Scientist: The target is a Flavobacteriaceae protein containing a methylated-DNA-[protein]-cysteine S-methyltransferase DNA binding domain: MKSPKIVAVPEKMQKYYGTGSMLHPEIGMVEEAIALVPFGKVITIDTLARALAQTYGADVTCPLRIGNHLKRLSKTASQLPFWRVVRTDGYLIKFDNWEYWATVLAKEGFVLKFTKSNQVKVGMQSHQLFQFSIGGADH

The starting antibody Fv, numbered sequentially along each chain, is: VH: EVKLVESGGGLVKPGGSLKLSCAASGFDFEENLMSWVRQTADKRLEWVASIIGERLSLYSGSVKGRFTISRDIARNILYLQMSSLRSEDTAMYYCARPEPGIFGFAYWGQGTLVTVSA VL: DVVVTQTPLSLPVSLGDQASISCRSSQSLLDADGFSLLEWYLQKPGQSPKLLIYKASNRASGVPDRFSGSGSGTDFTLKISRVEAEDLGVYYCFQDGFLPLTFGGGTKLEIK

Predicted structure:
Amino acid sequence: MKSPKIVAVPEKMQKYYGTGSMLHPEIGMVEEAIALVPFGKVITIDTLARALAQTYGADVTCPLRIGNHLKRLSKTASQLPFWRVVRTDGYLIKFDNWEYWATVLAKEGFVLKFTKSNQVKVGMQSHQLFQFSIGGADH
Amino acid sequence: EVKLVESGGGLVKPGGSLKLSCAASGFDFEENLMSWVRQTADKRLEWVASIIGERLSLYSGSVKGRFTISRDIARNILYLQMSSLRSEDTAMYYCARPEPGIFGFAYWGQGTLVTVSA
Amino acid sequence: DVVVTQTPLSLPVSLGDQASISCRSSQSLLDADGFSLLEWYLQKPGQSPKLLIYKASNRASGVPDRFSGSGSGTDFTLKISRVEAEDLGVYYCFQDGFLPLTFGGGTKLEIK
Repeated sequence: MKSPKIVAVPEKMQKYYGTGSMLHPEIGMVEEAIALVPFGKVITIDTLARALAQTYGADVTCPLRIGNHLKRLSKTASQLPFWRVVRTDGYLIKFDNWEYWATVLAKEGFVLKFTKSNQVKVGMQSHQLFQFSIGGADH
Repeated sequence: EVKLVESGGGLVKPGGSLKLSCAASGFDFEENLMSWVRQTADKRLEWVASIIGERLSLYSGSVKGRFTISRDIARNILYLQMSSLRSEDTAMYYCARPEPGIFGFAYWGQGTLVTVSA
Repeated sequence: DVVVTQTPLSLPVSLGDQASISCRSSQSLLDADGFSLLEWYLQKPGQSPKLLIYKASNRASGVPDRFSGSGSGTDFTLKISRVEAEDLGVYYCFQDGFLPLTFGGGTKLEIK
């Protein structure tokens, strides 16, 4: 049985994340969390990171590792809804074959808008934004 | 009420070009996925292309590189620019869109006929 | 490419009969939410196709309850409990779970 890796926040990162503990999530933790995101809803990376930290007893979660796991899921033909995860600023994460997943989001009821810099904003209303409803998620 | 009206079909020789239009009303045109679907004389249906916004385009393998889907947001018009036309492109061309939250083409126009013949 | 295969190609019926149309997909159409991404369309003579069923079993708005869809994964059925004259036309299944999006070959429902 493999325990999650929790490390001290590296000294160079403490300006951004504080002095506490950091979760290095395994792919299975990301898989379990995103499996909860239903049709018609999306979750931001920061919300996902906070939920993982709370679940596994860390102060923060490494967002780079979350992103790397999502990219890996996008390449392995995973059935898990990695396309329902967006950047913290609400932009589409451009995985391989992202154009197809953008059509899936449009069919789920999201409005997609292109910026001049060719980024794709996922327009979302509050009922389309997934939040974990566990007791610690309200803080 | 959603309304889709295709136009621009006609007779064209192999190797030729034709541009189809679909006038759209009754919804926010920019915010919806739009598609072209064609029906050949034997009644087979084929998805041709889809677009979101002005830039995200997807094509079936049979038309990729020859057809370009585009739209004029200000005028609420969807286009299909067809080039290097072949006899197998002869079909009734429909524009269609899904209802948000429902997979499937909930709305279709009446179609415009394209005939590719020597 | 994912192939969806319809049977039968032609289905002659009498009014009031039950009708059943089969669609089989070369790959599972089951999505992350447990829905199958399969649709049914009806094209009546002289008309554009109209959506009947989405996600294998959900009736589109305005579709009578005599139409029902069933099946999951690879095997799907459209059933009409009592055929009426307005039900005549060609029925298509359609998968939108994989690119390219693909239609079945059609089933013509016609009166004997």

Colleague: All structures and effects here come from prediction, with no binding measured.

Scientist: What happens with VH L33K and VL D33M? VH Leu33 rests against target Thr103 and Lys107, while VL Asp33 touches target Phe39 and forms a salt bridge with Arg84.

Colleague: The design ranks far lower, with no reliable pose. Methionine cannot form that salt bridge, and the new lysine may repel target Lys107. Either swap could be responsible.

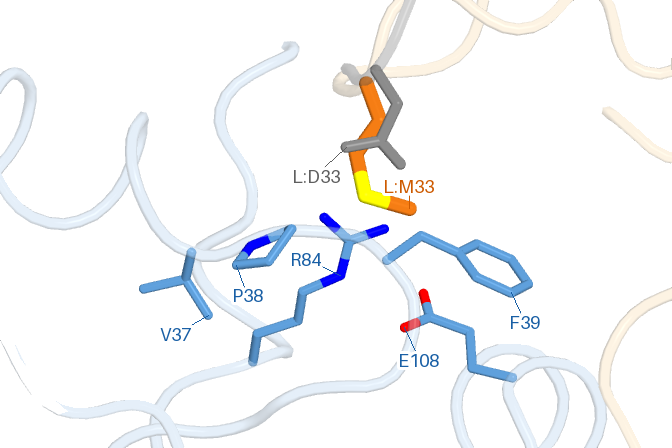
VL D33M, overlaid on the earlier pose, near target Phe39 and Arg84, with the old side chain gray, the new orange and the target blue. Throughout, dashed lines are the polar contacts of just the one model drawn; the text counts only contacts that most of the models share.

Scientist: And VL D33N alone, at that same aspartate?

Colleague: The predicted effect is negative, and the pose is uncertain. Asparagine is similar in size but neutral, so the charge facing target Arg84 probably matters.

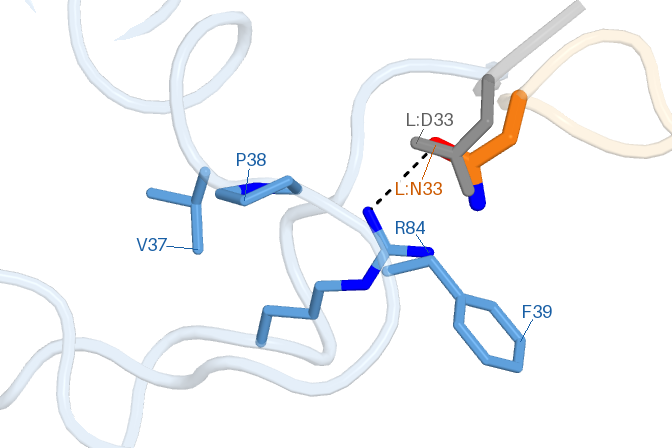
VL D33N beside target Phe39 and Arg84.

Scientist: What about VH I52L, R55K and S57A? Ile52 sits against target Ala102, Thr103, Ala106 and Leu112, Arg55 hydrogen-bonds to the target's Thr115 backbone, and Ser57 has no stable contact.

Colleague: The rank is essentially unchanged, so the template stays. Leu52 keeps the helix contacts but misses target Leu112, and neither Lys55 nor Ala57 engages steadily. A new backbone hydrogen bond from VL Leu30 to target Gln79 may offset the losses.

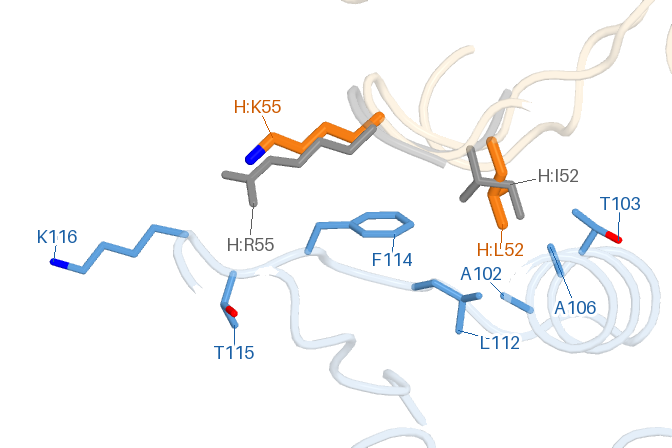
VH I52L and R55K near target Ala106, Leu112 and Thr115.

Scientist: Suppose we combine VH G101Y with VL D33Y and D96Q. Gly101 shares a backbone hydrogen bond with target Lys107, and the aspartates pair with target Arg84 and Lys107, respectively.

Colleague: That is strongly disfavored by the calculation, and no clear pose emerges. Removing acidic partners of the target's positive charges is a plausible cause, though the swaps cannot be judged separately.

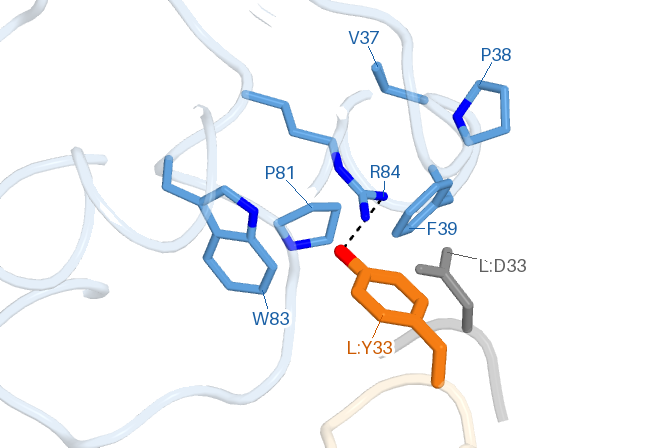
VL D33Y near target Phe39, Trp83 and Arg84.

Scientist: How about VH R55P with VL L99V? Arg55 has its bond to the target's Thr115 backbone, and Leu99 leans on target Tyr100.

Colleague: It ranks lower, without a dependable pose. Proline might distort CDR-H2, or the shorter valine might fall short of the tyrosine.

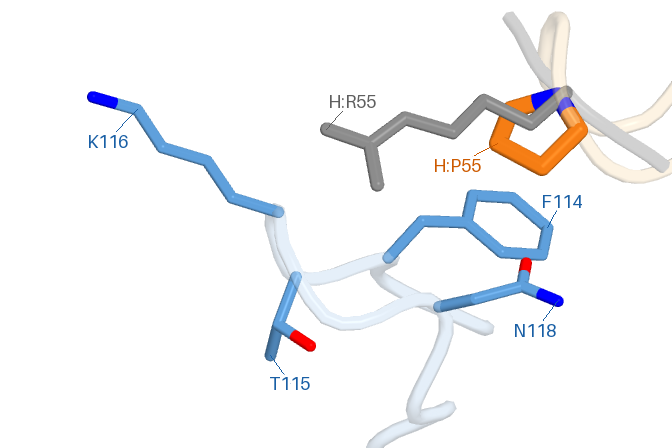
VH R55P near target Phe114 and Thr115.

Scientist: What does VH I52K do, where isoleucine covers target Ala102, Thr103, Ala106 and Leu112?

Colleague: The predicted effect is strongly negative, and the binder's placement becomes uncertain. That patch is largely nonpolar, so burying a charge there is probably costly.

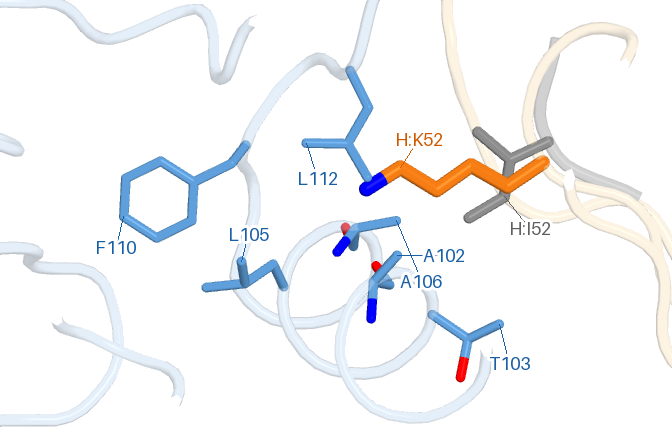
VH I52K, overlaid on the earlier pose, near target Ala102, Ala106 and Leu112.

Scientist: And VH I52Y, on the same patch?

Colleague: This ranks higher and becomes the template. Tyr52 lies against target Ala106 and Leu112 and hydrogen-bonds to the Leu112 backbone. VH Leu56 leaves target Trp98 and takes over Ala102 and Thr103, while VH Leu58 reaches target Glu99. Tyrosine likely suits the site by offering a nonpolar ring plus a hydroxyl for the strand's backbone.

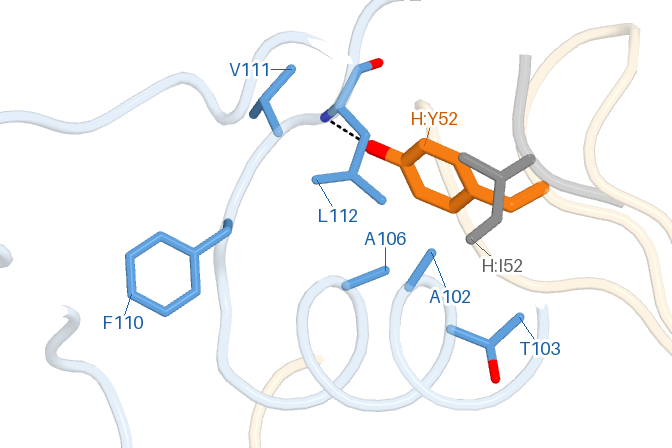
VH I52Y beside target Ala106, Val111 and Leu112.

Scientist: Take VH Y52E with G101S. Tyr52 holds target Ala106 and Leu112, and Gly101 now only grazes target Phe39 and Lys107.

Colleague: The design falls far lower in rank, with no trustworthy pose. Glutamate removes the ring and brings charge to the nonpolar patch, though the serine may contribute.

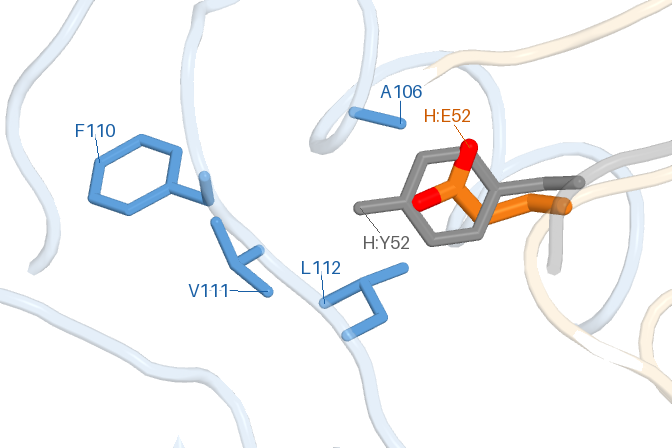
VH Y52E near target Ala106 and Leu112.

Scientist: What if VH Y52E comes with R55K instead? Arg55 touches target Phe114 and bonds to the Thr115 backbone.

Colleague: It is heavily disfavored too, again with no settled pose. Glu52 is the shared suspect, and the lysine result also suggests that this site tolerates charge poorly.

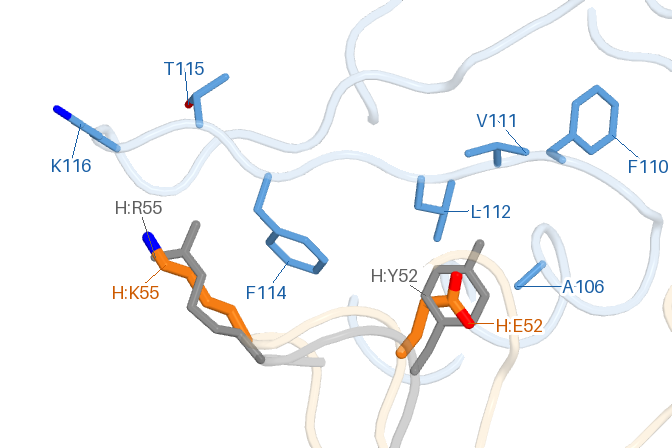
VH Y52E and R55K near target Leu112, Phe114 and Thr115.

Scientist: Does VL L30S matter? Leu30 just brushes target Gln79.

Colleague: The predicted effect is neutral, so the template stands. Serine brushes the same residue, suggesting that this side chain contributes little.

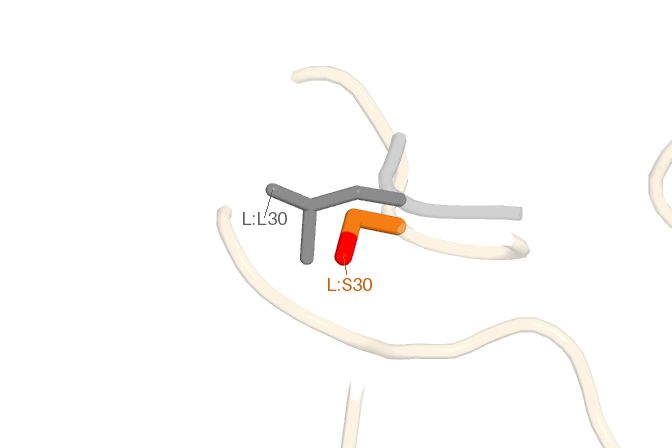
VL L30S, with no target residue near enough to draw.

Scientist: What about VH L56I? Leu56 contacts target Glu99, Ala102, Thr103 and Phe114.

Colleague: The calculation favors it, making it the new template. Ile56 keeps those contacts except Thr103. Hydrogen bonds also disappear between VH Arg55 and target Thr115, and between VL Asp96 and target Tyr100. Earlier branching might fit better, but the contacts do not explain the gain.

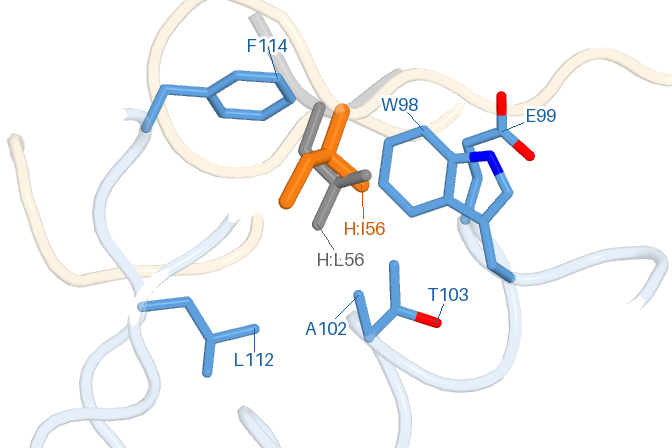
VH L56I among target Glu99, Ala102, Thr103 and Phe114.

Scientist: Now consider VH N32Y and G101Y with VL G97K. Asn32 has no regular contact, while Gly101 and Gly97 hydrogen-bond through their backbones to target Lys107 and Tyr100, respectively.

Colleague: The predicted effect is positive, and all three carry forward. The backbone bonds survive. Tyr101 adds packing against target Phe39, Glu108 and Gly109, Lys97 hydrogen-bonds to target Gln79, and Tyr32 stays unengaged. Filling space beside the glycines may help, though no swap is isolated. Tyr101 is evidently tolerated here, which points to the lost aspartates in its earlier design.

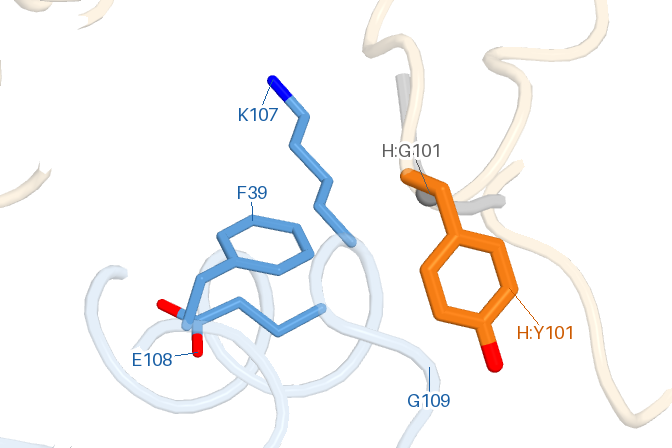
VH G101Y beside target Phe39, Lys107, Glu108 and Gly109.

Scientist: And VH D28P with P98V? Neither old residue touches the target consistently.

Colleague: The pair ranks higher and joins the template. Val98 meets target Lys107, Pro28 remains out of contact, and VL Asp33 loses a hydrogen bond to the target's Phe39 backbone. Valine may cover the lysine's hydrocarbon stem, or either proline change may reshape a loop.

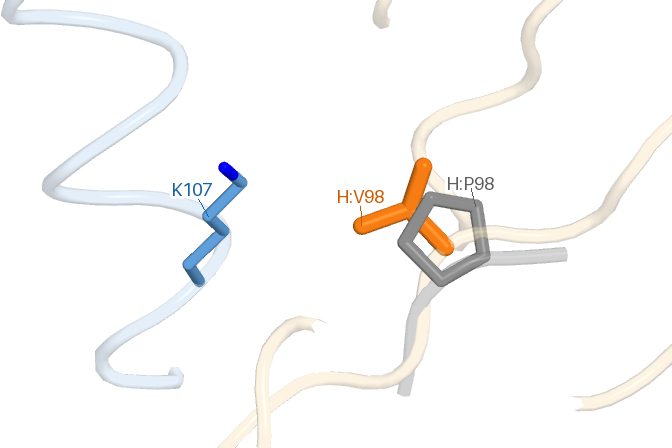
VH P98V next to target Lys107.

Scientist: What about VH R55K, L58I and P100R? Arg55 rests on target Phe114, Leu58 on target Glu99, Tyr100 and Thr103, and Pro100 on target Lys107.

Colleague: This design is favored and becomes the template. Lys55 and Ile58 keep the same partners, Arg100 only skims target Ala106 and Lys107, and VL Asp33 regains its bond to the Phe39 backbone. These small shifts leave the cause unclear.

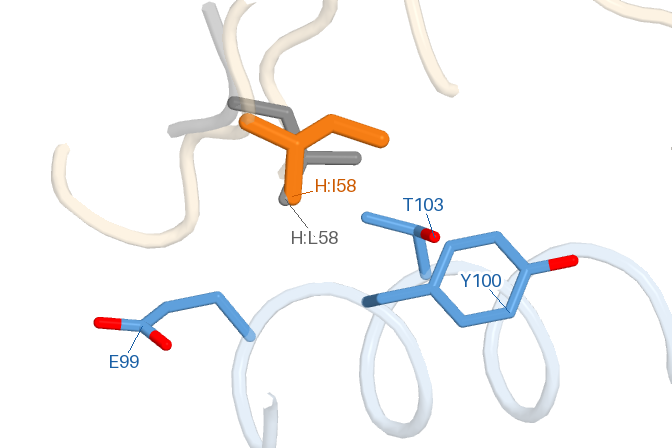
VH L58I against target Glu99, Tyr100 and Thr103.

Scientist: How do VH L33I, Y52L and S57A fare? Leu33 touches target Thr103 and Lys107, Tyr52 holds target Ala106 and Leu112, and Ser57 grazes target Glu99.

Colleague: The predicted effect is negative, so the template stays. Ile33 adds target Ala106, and Ala57 still grazes Glu99. VH Ile56 gains target Trp98 while VH Ile58 loses Thr103. Leu52 contacts target Ala102, Thr103 and Ala106 but gives up Leu112 and its backbone bond, plausibly the main cost among these combined swaps.

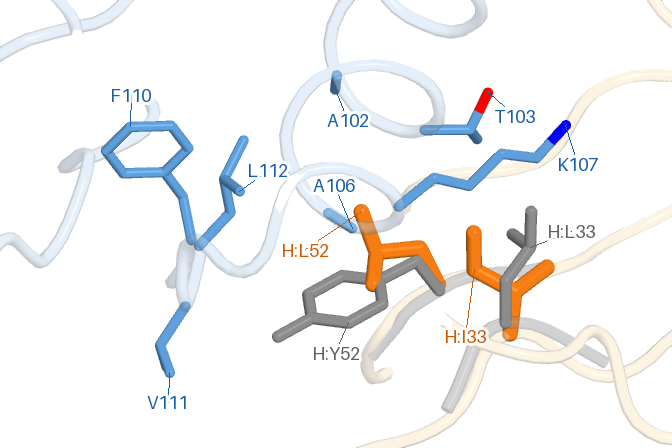
VH Y52L and L33I near target Thr103, Ala106, Lys107 and Leu112.

Scientist: And VH S57K, at the serine that grazes target Glu99?

Colleague: It ranks about level and is not kept. Lysine hardly reaches the glutamate either, so it apparently gains no useful charge pairing.

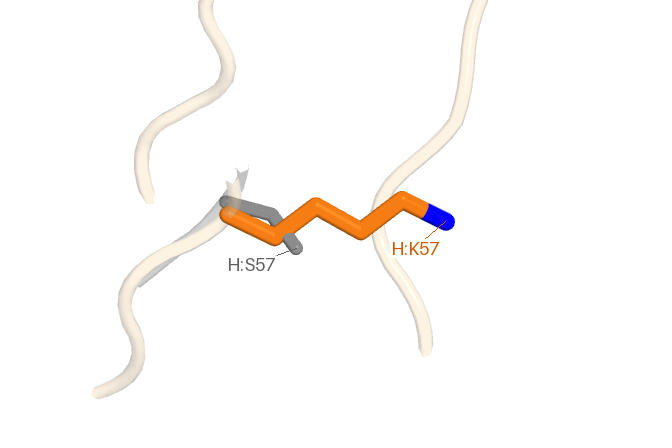
VH S57K, with no target residue close enough to show.

Scientist: Which design is best overall?

Colleague: The template carrying VH D28P, N32Y, I52Y, R55K, L56I, L58I, P98V, P100R and G101Y, plus VL G97K. It ranks far higher than the start and has a confidently predicted interface. Its sequence is: VH: EVKLVESGGGLVKPGGSLKLSCAASGFPFEEYLMSWVRQTADKRLEWVASIYGEKISIYSGSVKGRFTISRDIARNILYLQMSSLRSEDTAMYYCARVERYIFGFAYWGQGTLVTVSA VL: DVVVTQTPLSLPVSLGDQASISCRSSQSLLDADGFSLLEWYLQKPGQSPKLLIYKASNRASGVPDRFSGSGSGTDFTLKISRVEAEDLGVYYCFQDKFLPLTFGGGTKLEIK

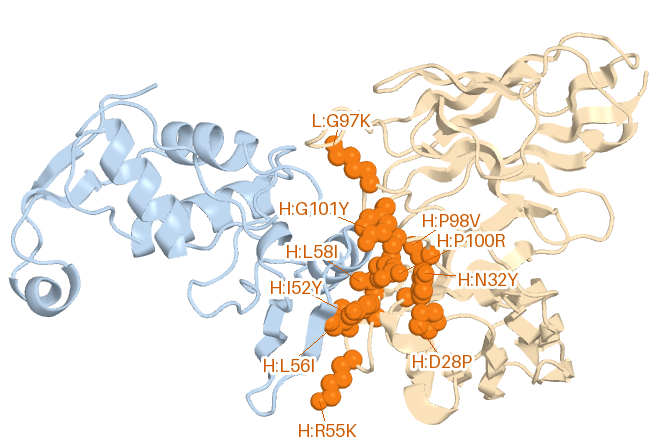
The whole final complex, with the target pale blue, the binder pale orange and side chains that differ from the start as orange spheres.

Scientist: So what does this target want from a binder?

Colleague: The predictions favor uncharged, mostly nonpolar cover along the target helix from Glu99 to Lys107 and the neighboring strand. Tyrosine at VH 52 packs against target Ala106 and bonds to the Leu112 backbone, and isoleucine at VH 56 reaches target Phe114. VH Leu33, Ile58 and Val98 and VL Leu99 line the helix, while VH Tyr101 and Phe103 provide aromatic rings beside target Phe39.

They also favor aspartate at VL 33, facing target Arg84. VL Asp96 pairs similarly with target Lys107, although it is never swapped alone. VL 30 and VH 57 appear tolerant of the changes tried. The things to avoid, by these predictions, are a charge at VH 52, loss of the charge at VL 33 and, less certainly, lysine at VH 33 or proline at VH 55.